# Fitting a nanobody to a DUF7689 domain-containing protein

The nanobody covers a surface made mostly of loops on its target, a DUF7689 domain-containing protein from Planctomycetota. Aromatic side chains offer places to pack, while acidic and amide groups among them offer hydrogen bonds.

Target sequence: MEADENFPRLTPENHRVTSPAMIDYNCIAWAAGDTERWWEPGVFWPIVSPPDEYGIGILETAFKSLGFEACNGEESDPGFEKIAIYGNNLFYTHAARQLPTGKWTSKLGKLEDIEHDTPDVVAGGIYGDSKTRVT

Starting nanobody: QLQLQESGPGLVKPSETLSLTCTVSGGSDLHFFVISGWIRQPPGKGLEWIGHISSGRRTKYEPSLENRVTISVDTSKNQFSLKLSSVTAADTAVYYCARWDFHLGELHRGQGTLVTVSS

This is the structural model for those sequences.
């Protein structure tokens, strides 16, 4: 895929497509390893959430409820999975999961699943920046 | 197809209020898990969210702008609006009305309108 204004840092060299475009699951589900449903607060979500709460903290708490803990850095730790949480000062936008190889995987909305070199590859456009790590 | 169209003055004097309206047309049911709001891009800089309003009418604003910004909705006209008071040259930017769809992880926005703050 080529860079565009939605993903200004995405290049043919820093990612590859790993699954076809699908509408059966979203990026949050993909990061959690689920390809069968949409993860949305108040619909299918691992914790009860307040209405109209979309901050990065609601997503971070969801992953913590699944057994993740706050962490720093992008290095692969053997036996651990990391999640990069993206957003802005107002709301979360995306989550990416670190693979055993140290590369990352993302579901790009209704587009393809990709493997990408770093969390930053999908940042800088509609997702904003990677704000938080959990492991 | 969902369409968003900005309207409002392109030139605003310092200390006055920037006022823009977004008209929403087309598309299907958009009240699920979406927020509507405003983004701006100052010259040579990245996009920044100004604030948004949810379907439940809860507003959230960028903290640095919070005391100068109001976002409101007129559902009878399929419109939502931005008012940014006490503008300075730093508020010169291209302004986009936008919707973020948490269901699809997608941004929908208008073509943008340049607002220049100048004497």
């Amino acid at each position: 895929m080529e860079a565009d204004e939605n993903f200004p840092r995405l290049t043919p060299e820093n990612h590859r497509v790993t699954s076809p475009a699908m509408i059966d699951y979203n990026c949050i589900a993909w990061a959690a390893g689920d390809t069968e449903r949409w993860w949305e607060p108040g619909v299918f979500w691992p914790i009860v959430s307040p209405p109209d709460e979309y901050g990065i903290g609601i997503l971070e708490t969801a992953f913590k409820s699944l057994g993740f803990e706050a962490c720093n850095g992008e290095e692969s730790d053997p036996g651990f999975e990391k999640i990069a949480i993206y957003g802005n000062n107002l709301f979360y936008t995306h989550a990416a999961r670190q693979l055993p190889t140290g590369k990352w995987t993302s579901k790009l909305g209704k587009l393809e699943d990709i493997e990408h070199d770093t969390p930053d590859v999908v940042a800088g456009g509609i997702y904003g920046d990677s704000k938080t790590r959990v492991t | 197809q969902l369409q968003l169209q900005e309207s409002g003055p392109g030139l605003v004097k310092p200390s006055e209020t920037l006022s823009l309206t977004c008209t929403v047309s087309g598309g299907s049911d958009l009240h699920f898990f979406v927020i509507s709001g405003w983004i701006r891009q100052p010259p040579g800089k990245g996009l920044e969210w100004i604030g948004h309003i949810s379907s439940g009418r809860r507003t959230k604003y960028e903290p640095s702008l919070e005391n100068r910004v109001t976002i409101s909705v007129d559902t009878s006209k399929n419109q939502f609006s931005l008012k940014l008071s006490s503008v300075t040259a730093a508020d010169t930017a291209v302004y986009y009305c936008a919707r973020w769809d948490f269901h699809l992880g997608e941004l929908h926005r208008g073509q943008g309108t340049l607002v220049t703050v100048s004497s």

All structures and binding effects here are computed, not measured. Numbering runs sequentially along each chain, without an antibody scheme. Each round mutates the working design, the best nanobody so far, and is judged against it. Mutated residues always belong to the binder, whose binding loops are CDR1, CDR2 and CDR3.

## Round 1

In CDR3, H103 lies against target W38 and E40 and hydrogen-bonds to the latter. What does H103→N do?

Prediction: The mutation is strongly beneficial and enters the working design. N103 keeps those contacts and adds a hydrogen bond to target N26, suggesting that the smaller amide fits better.

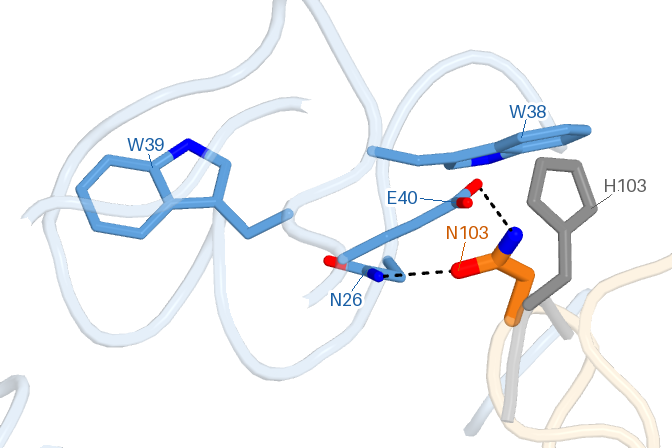
H103→N near target N26, W38 and E40, with the old side chain gray, the new one orange and target residues blue. Dashes in these pictures mark polar contacts in a single prediction; only those that persist from model to model count as bonds in the text.

## Round 2

F33 contacts target E40, P41 and Y54; G56 grazes target D52; N103 bonds to target N26 and E40; E106 pairs with target K110. What follows from F33→G, G56→R, N103→G and E106→D?

Prediction: Together they are beneficial, and all are carried forward. R56 forms a salt bridge with target D52, and G103 bonds to target N26 through its backbone, while G33 and D106 make little contact. The new charge pair may help, but no mutation is isolated.

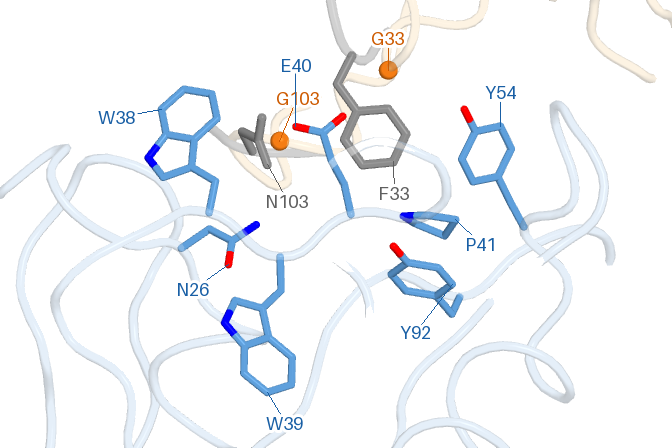
N103→G and F33→G near target N26, W38, E40 and Y54.

## Round 3

I35 rests on target Y54 and F91, and L104 on target W38 and K110; F32 and G105 only brush the surface. How do F32→Y, I35→D, L104→F and G105→Y fare?

Prediction: The set is neutral and is not kept. Y105 reaches target N26, C27, I28 and Y92, but D35 has no stable contact. Gains at one position may offset lost hydrophobic packing at the other.

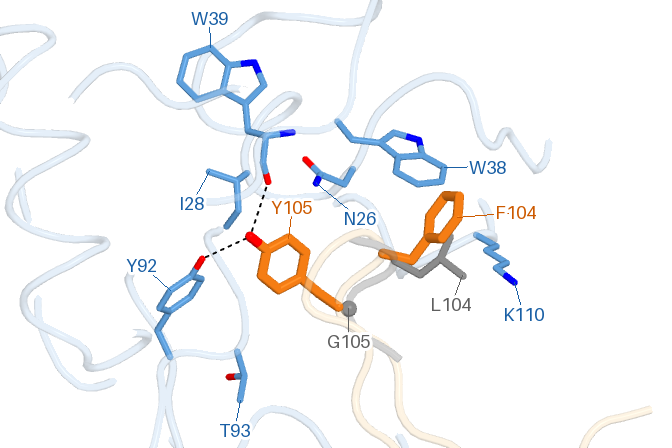
G105→Y and L104→F near target N26, I28, W38 and Y92.

## Round 4

F102 sits among target Y54, F91 and Y92, while L104 meets target W38 and K110. What about F102→I with L104→Y?

Prediction: This pair is deleterious. Both replacements retain their partners, but binder W49 loses target N88 and N89. Possibly the aromatic cluster prefers a flat ring to a branched chain.

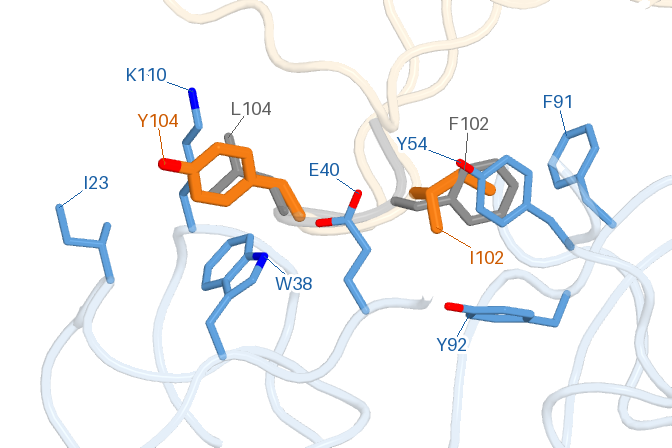
F102→I and L104→Y near target W38, Y54, F91 and Y92.

## Round 5

V34 has no lasting target contact, and G105 skims target G109, I126 and Y127. What happens with V34→I and G105→M?

Prediction: The pair is beneficial and joins the working design. M105 nestles against target N26, C27, Y92 and T93, plausibly filling space that glycine leaves empty. I34 still lacks a partner, though it could act indirectly.

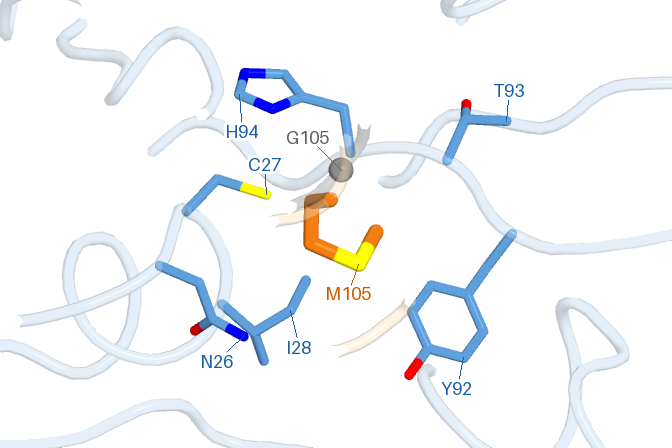
G105→M near target N26, C27, Y92 and T93.

## Round 6

H31 touches target W38 and hydrogen-bonds to target E40; S54 hydrogen-bonds to target D52. What do H31→V and S54→R bring?

Prediction: Their effect is deleterious. R54 gains a salt bridge to target D52, but V31 disengages and binder G33 loses its backbone bond to target E40. The CDR1 losses may outweigh the gain.

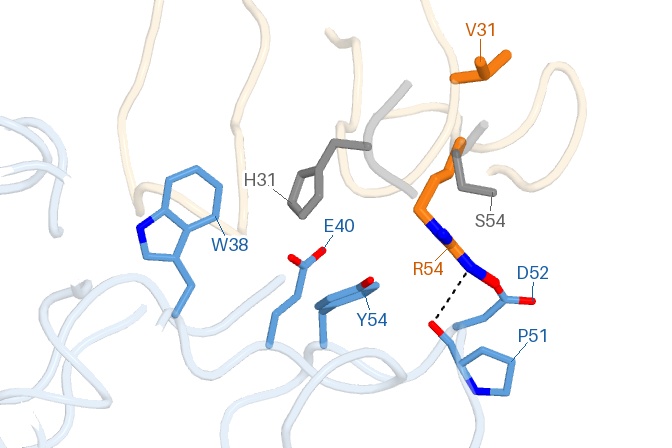
S54→R and H31→V near target W38, E40 and D52.

## Round 7

H31 meets target W38 and E40; W100 covers target F91, T93 and Y127; L104 touches target I23 and W38; L107 touches target I126. How do H31→S, W100→F, L104→E and L107→I perform?

Prediction: The combination is deleterious. F100 and I107 keep the same partners, S31 loses both, and E104 trades target I23 for K110. Losing the histidine's contacts is again a plausible contributor.

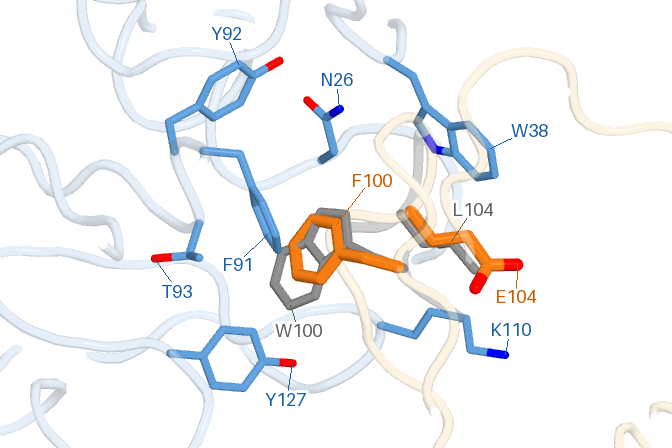
W100→F and L104→E near target W38, F91, K110 and Y127.

## Round 8

H52 contacts target L90 and F91, K60 grazes target L90, F102 occupies the aromatic cluster, and M105 spans target N26, C27, Y92 and T93. What comes of H52→Y, K60→Y, F102→H and M105→N?

Prediction: These mutations are deleterious. N105 hydrogen-bonds to the backbone of target C27, but neither it nor H102 retains target Y92. Polar replacements probably sacrifice useful packing.

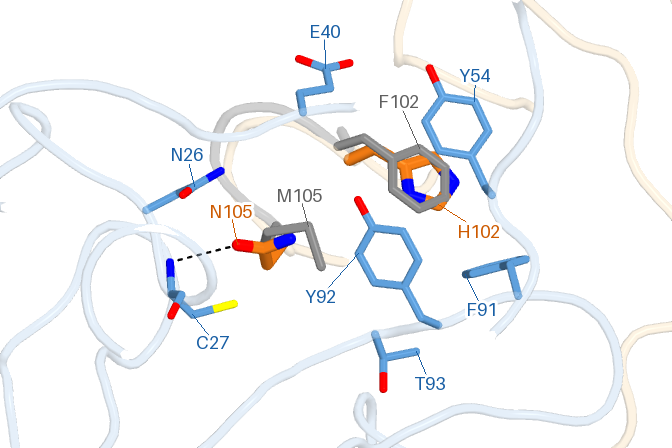
M105→N and F102→H near target C27, Y54, F91 and Y92.

## Round 9

L104 leans on target I23 and W38. Does L104→V matter?

Prediction: It is neutral, so leucine stays. Valine keeps target W38 and exchanges I23 for K110, suggesting that a smaller hydrophobic group serves about equally well.

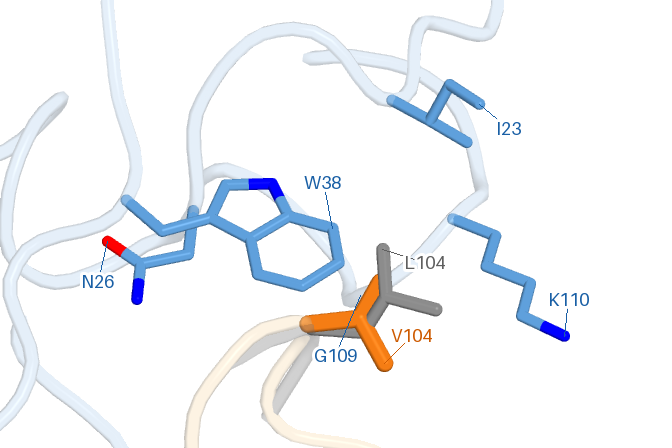
L104→V near target I23, W38 and K110.

## Round 10

S54 hydrogen-bonds to target D52, and L104 adjoins target I23 and W38. What is the effect of S54→N with L104→E?

Prediction: The result is deleterious, although N54 keeps the hydrogen bond and E104 forms a salt bridge with target K110. Lost packing against target D52 and I23, or the cost of desolvating glutamate, may be responsible.

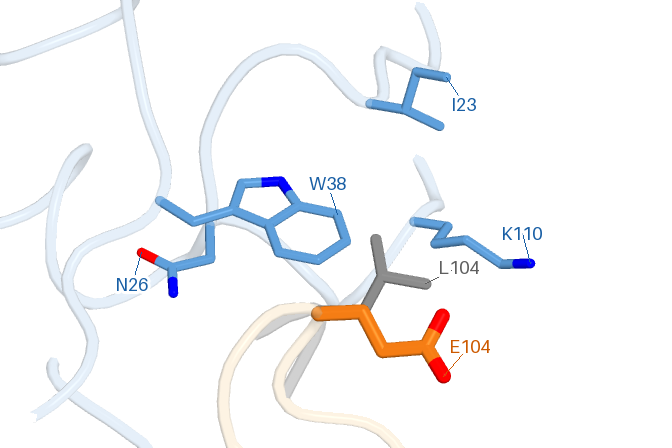
L104→E near target I23, W38 and K110.

## Round 11

W100 contacts target F91, T93 and Y127, and M105 target N26, C27, Y92 and T93; F32 and D106 make only glancing contact. What about F32→R, W100→F, M105→P and D106→E?

Prediction: The set is strongly deleterious. F100 loses target Y127, and P105 retains only target C27. Reduced packing is a likely cause, and proline may also constrain CDR3 unfavorably.

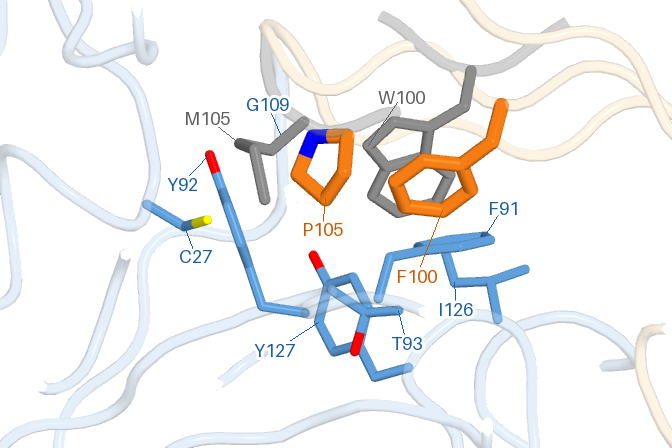
M105→P and W100→F near target C27, F91, Y92 and Y127.

## Round 12

H31 engages target W38 and E40, I35 and W100 share target F91, and G103 bonds to target N26. How does the design respond to H31→K, I35→T, W100→M and G103→Y?

Prediction: The effect is strongly deleterious. K31 and T35 lose steady contact, and M100 gives up target T93 and Y127. Y103 adds packing against target W38, apparently too little to compensate.

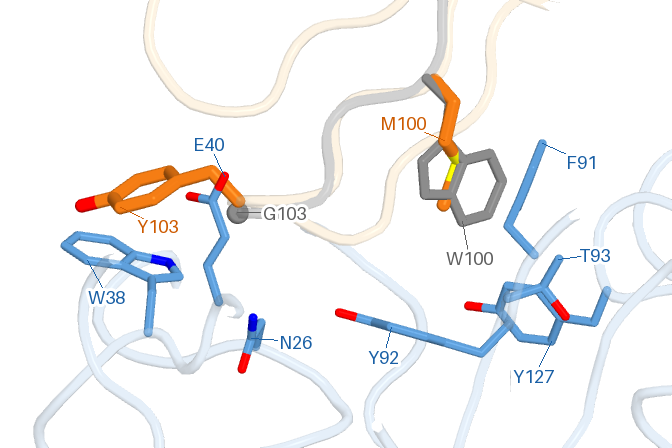
W100→M and G103→Y near target N26, W38, F91 and Y127.

## Round 13

F32 brushes target E40, L104 meets target I23 and W38, M105 lies by target C27 and Y92, and L107 touches target I126. What follows from F32→G, L104→E, M105→P and L107→I?

Prediction: Together they are deleterious, despite new polar links from G32 to target Y54 and from E104 to target K110. P105 again contacts only target C27, pointing to the value of methionine's reach.

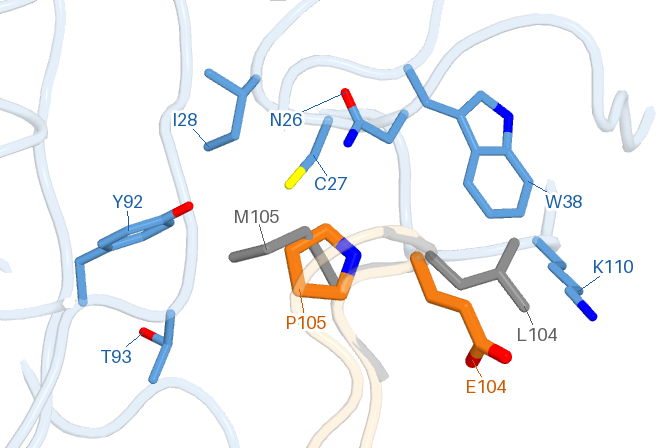
M105→P and L104→E near target C27, W38, Y92 and K110.

## Round 14

R58 contacts target P51 and D52, and L104 target I23 and W38; F32 and Y61 scarcely reach the target. What do F32→L, R58→N, Y61→F and L104→R change?

Prediction: They are neutral, leaving the working design unchanged. N58 hydrogen-bonds to target D52 instead of P51, and R104 still lies against target W38, so the substitutes may do comparable work.

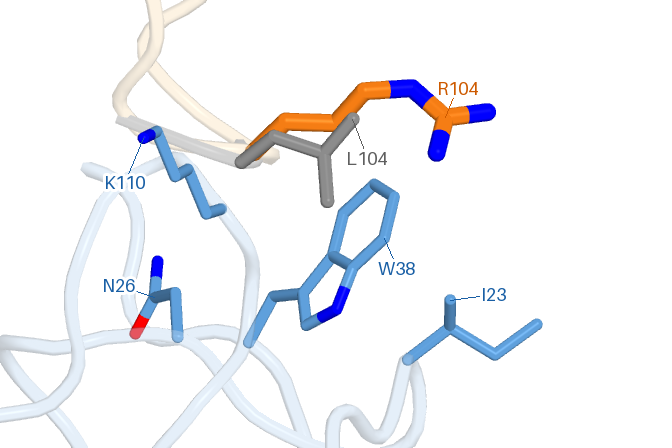
L104→R near target I23, W38 and K110.

## Round 15

S54 bonds to target D52 and G103 to target N26; W100 covers target F91, T93 and Y127; D106 grazes target K110. How do S54→T, W100→Y, G103→L and D106→E fare?

Prediction: The combination is strongly deleterious, even though E106 pairs with target K110. Y100 loses target Y127, and binder F102 and L104 lose target E40 and I23, respectively. A smaller ring at 100 and added bulk at 103 may both disturb CDR3.

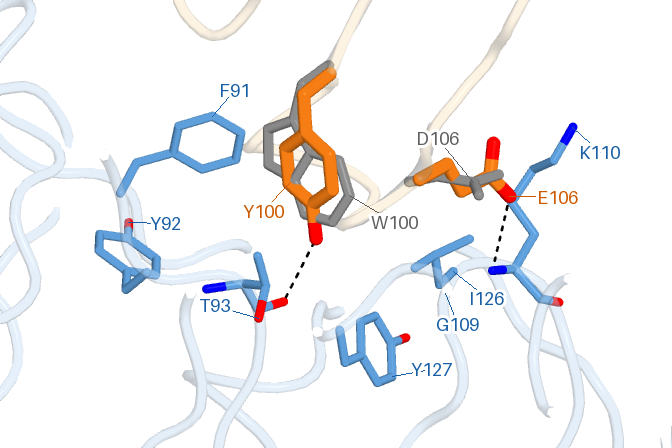
W100→Y and D106→E near target F91, T93, K110 and Y127.

## The resulting design

The round 5 design ranks highest and is predicted to be far better than the start. It carries F33→G, V34→I, G56→R, H103→G, G105→M and E106→D.

Final nanobody: QLQLQESGPGLVKPSETLSLTCTVSGGSDLHFGIISGWIRQPPGKGLEWIGHISSRRRTKYEPSLENRVTISVDTSKNQFSLKLSSVTAADTAVYYCARWDFGLMDLHRGQGTLVTVSS

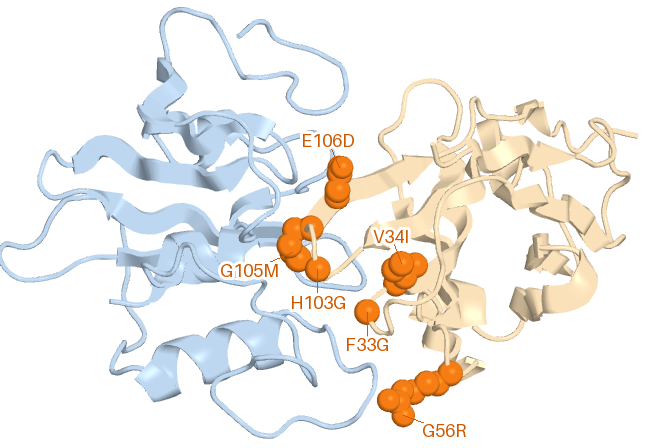
The final complex, with the target pale blue, the binder pale orange and side chains that differ from the start as orange spheres.

## What this target wants

The predictions favor a hydrophobic CDR3: tryptophan at 100 against target F91, T93 and Y127, phenylalanine at 102 in the aromatic cluster, and methionine at 105 beside target C27 and Y92. Binder position 103 appears to suit a small residue that hydrogen-bonds to target N26, while 104 accepts leucine or valine.

Around this core, the models favor keeping binder H31 against target W38 and E40, and a small hydrogen-bond donor at 54 facing target D52. Binder I35, W49 and H52 supply further packing around target F91.

They disfavor replacing binder W100 or H31, bulk at 103, glutamate at 104, and proline or asparagine at 105, although each warning rests on combined mutations. Avoid trading packing for a salt bridge on the assumption that it will compensate: several variants that gain one are still predicted to be deleterious.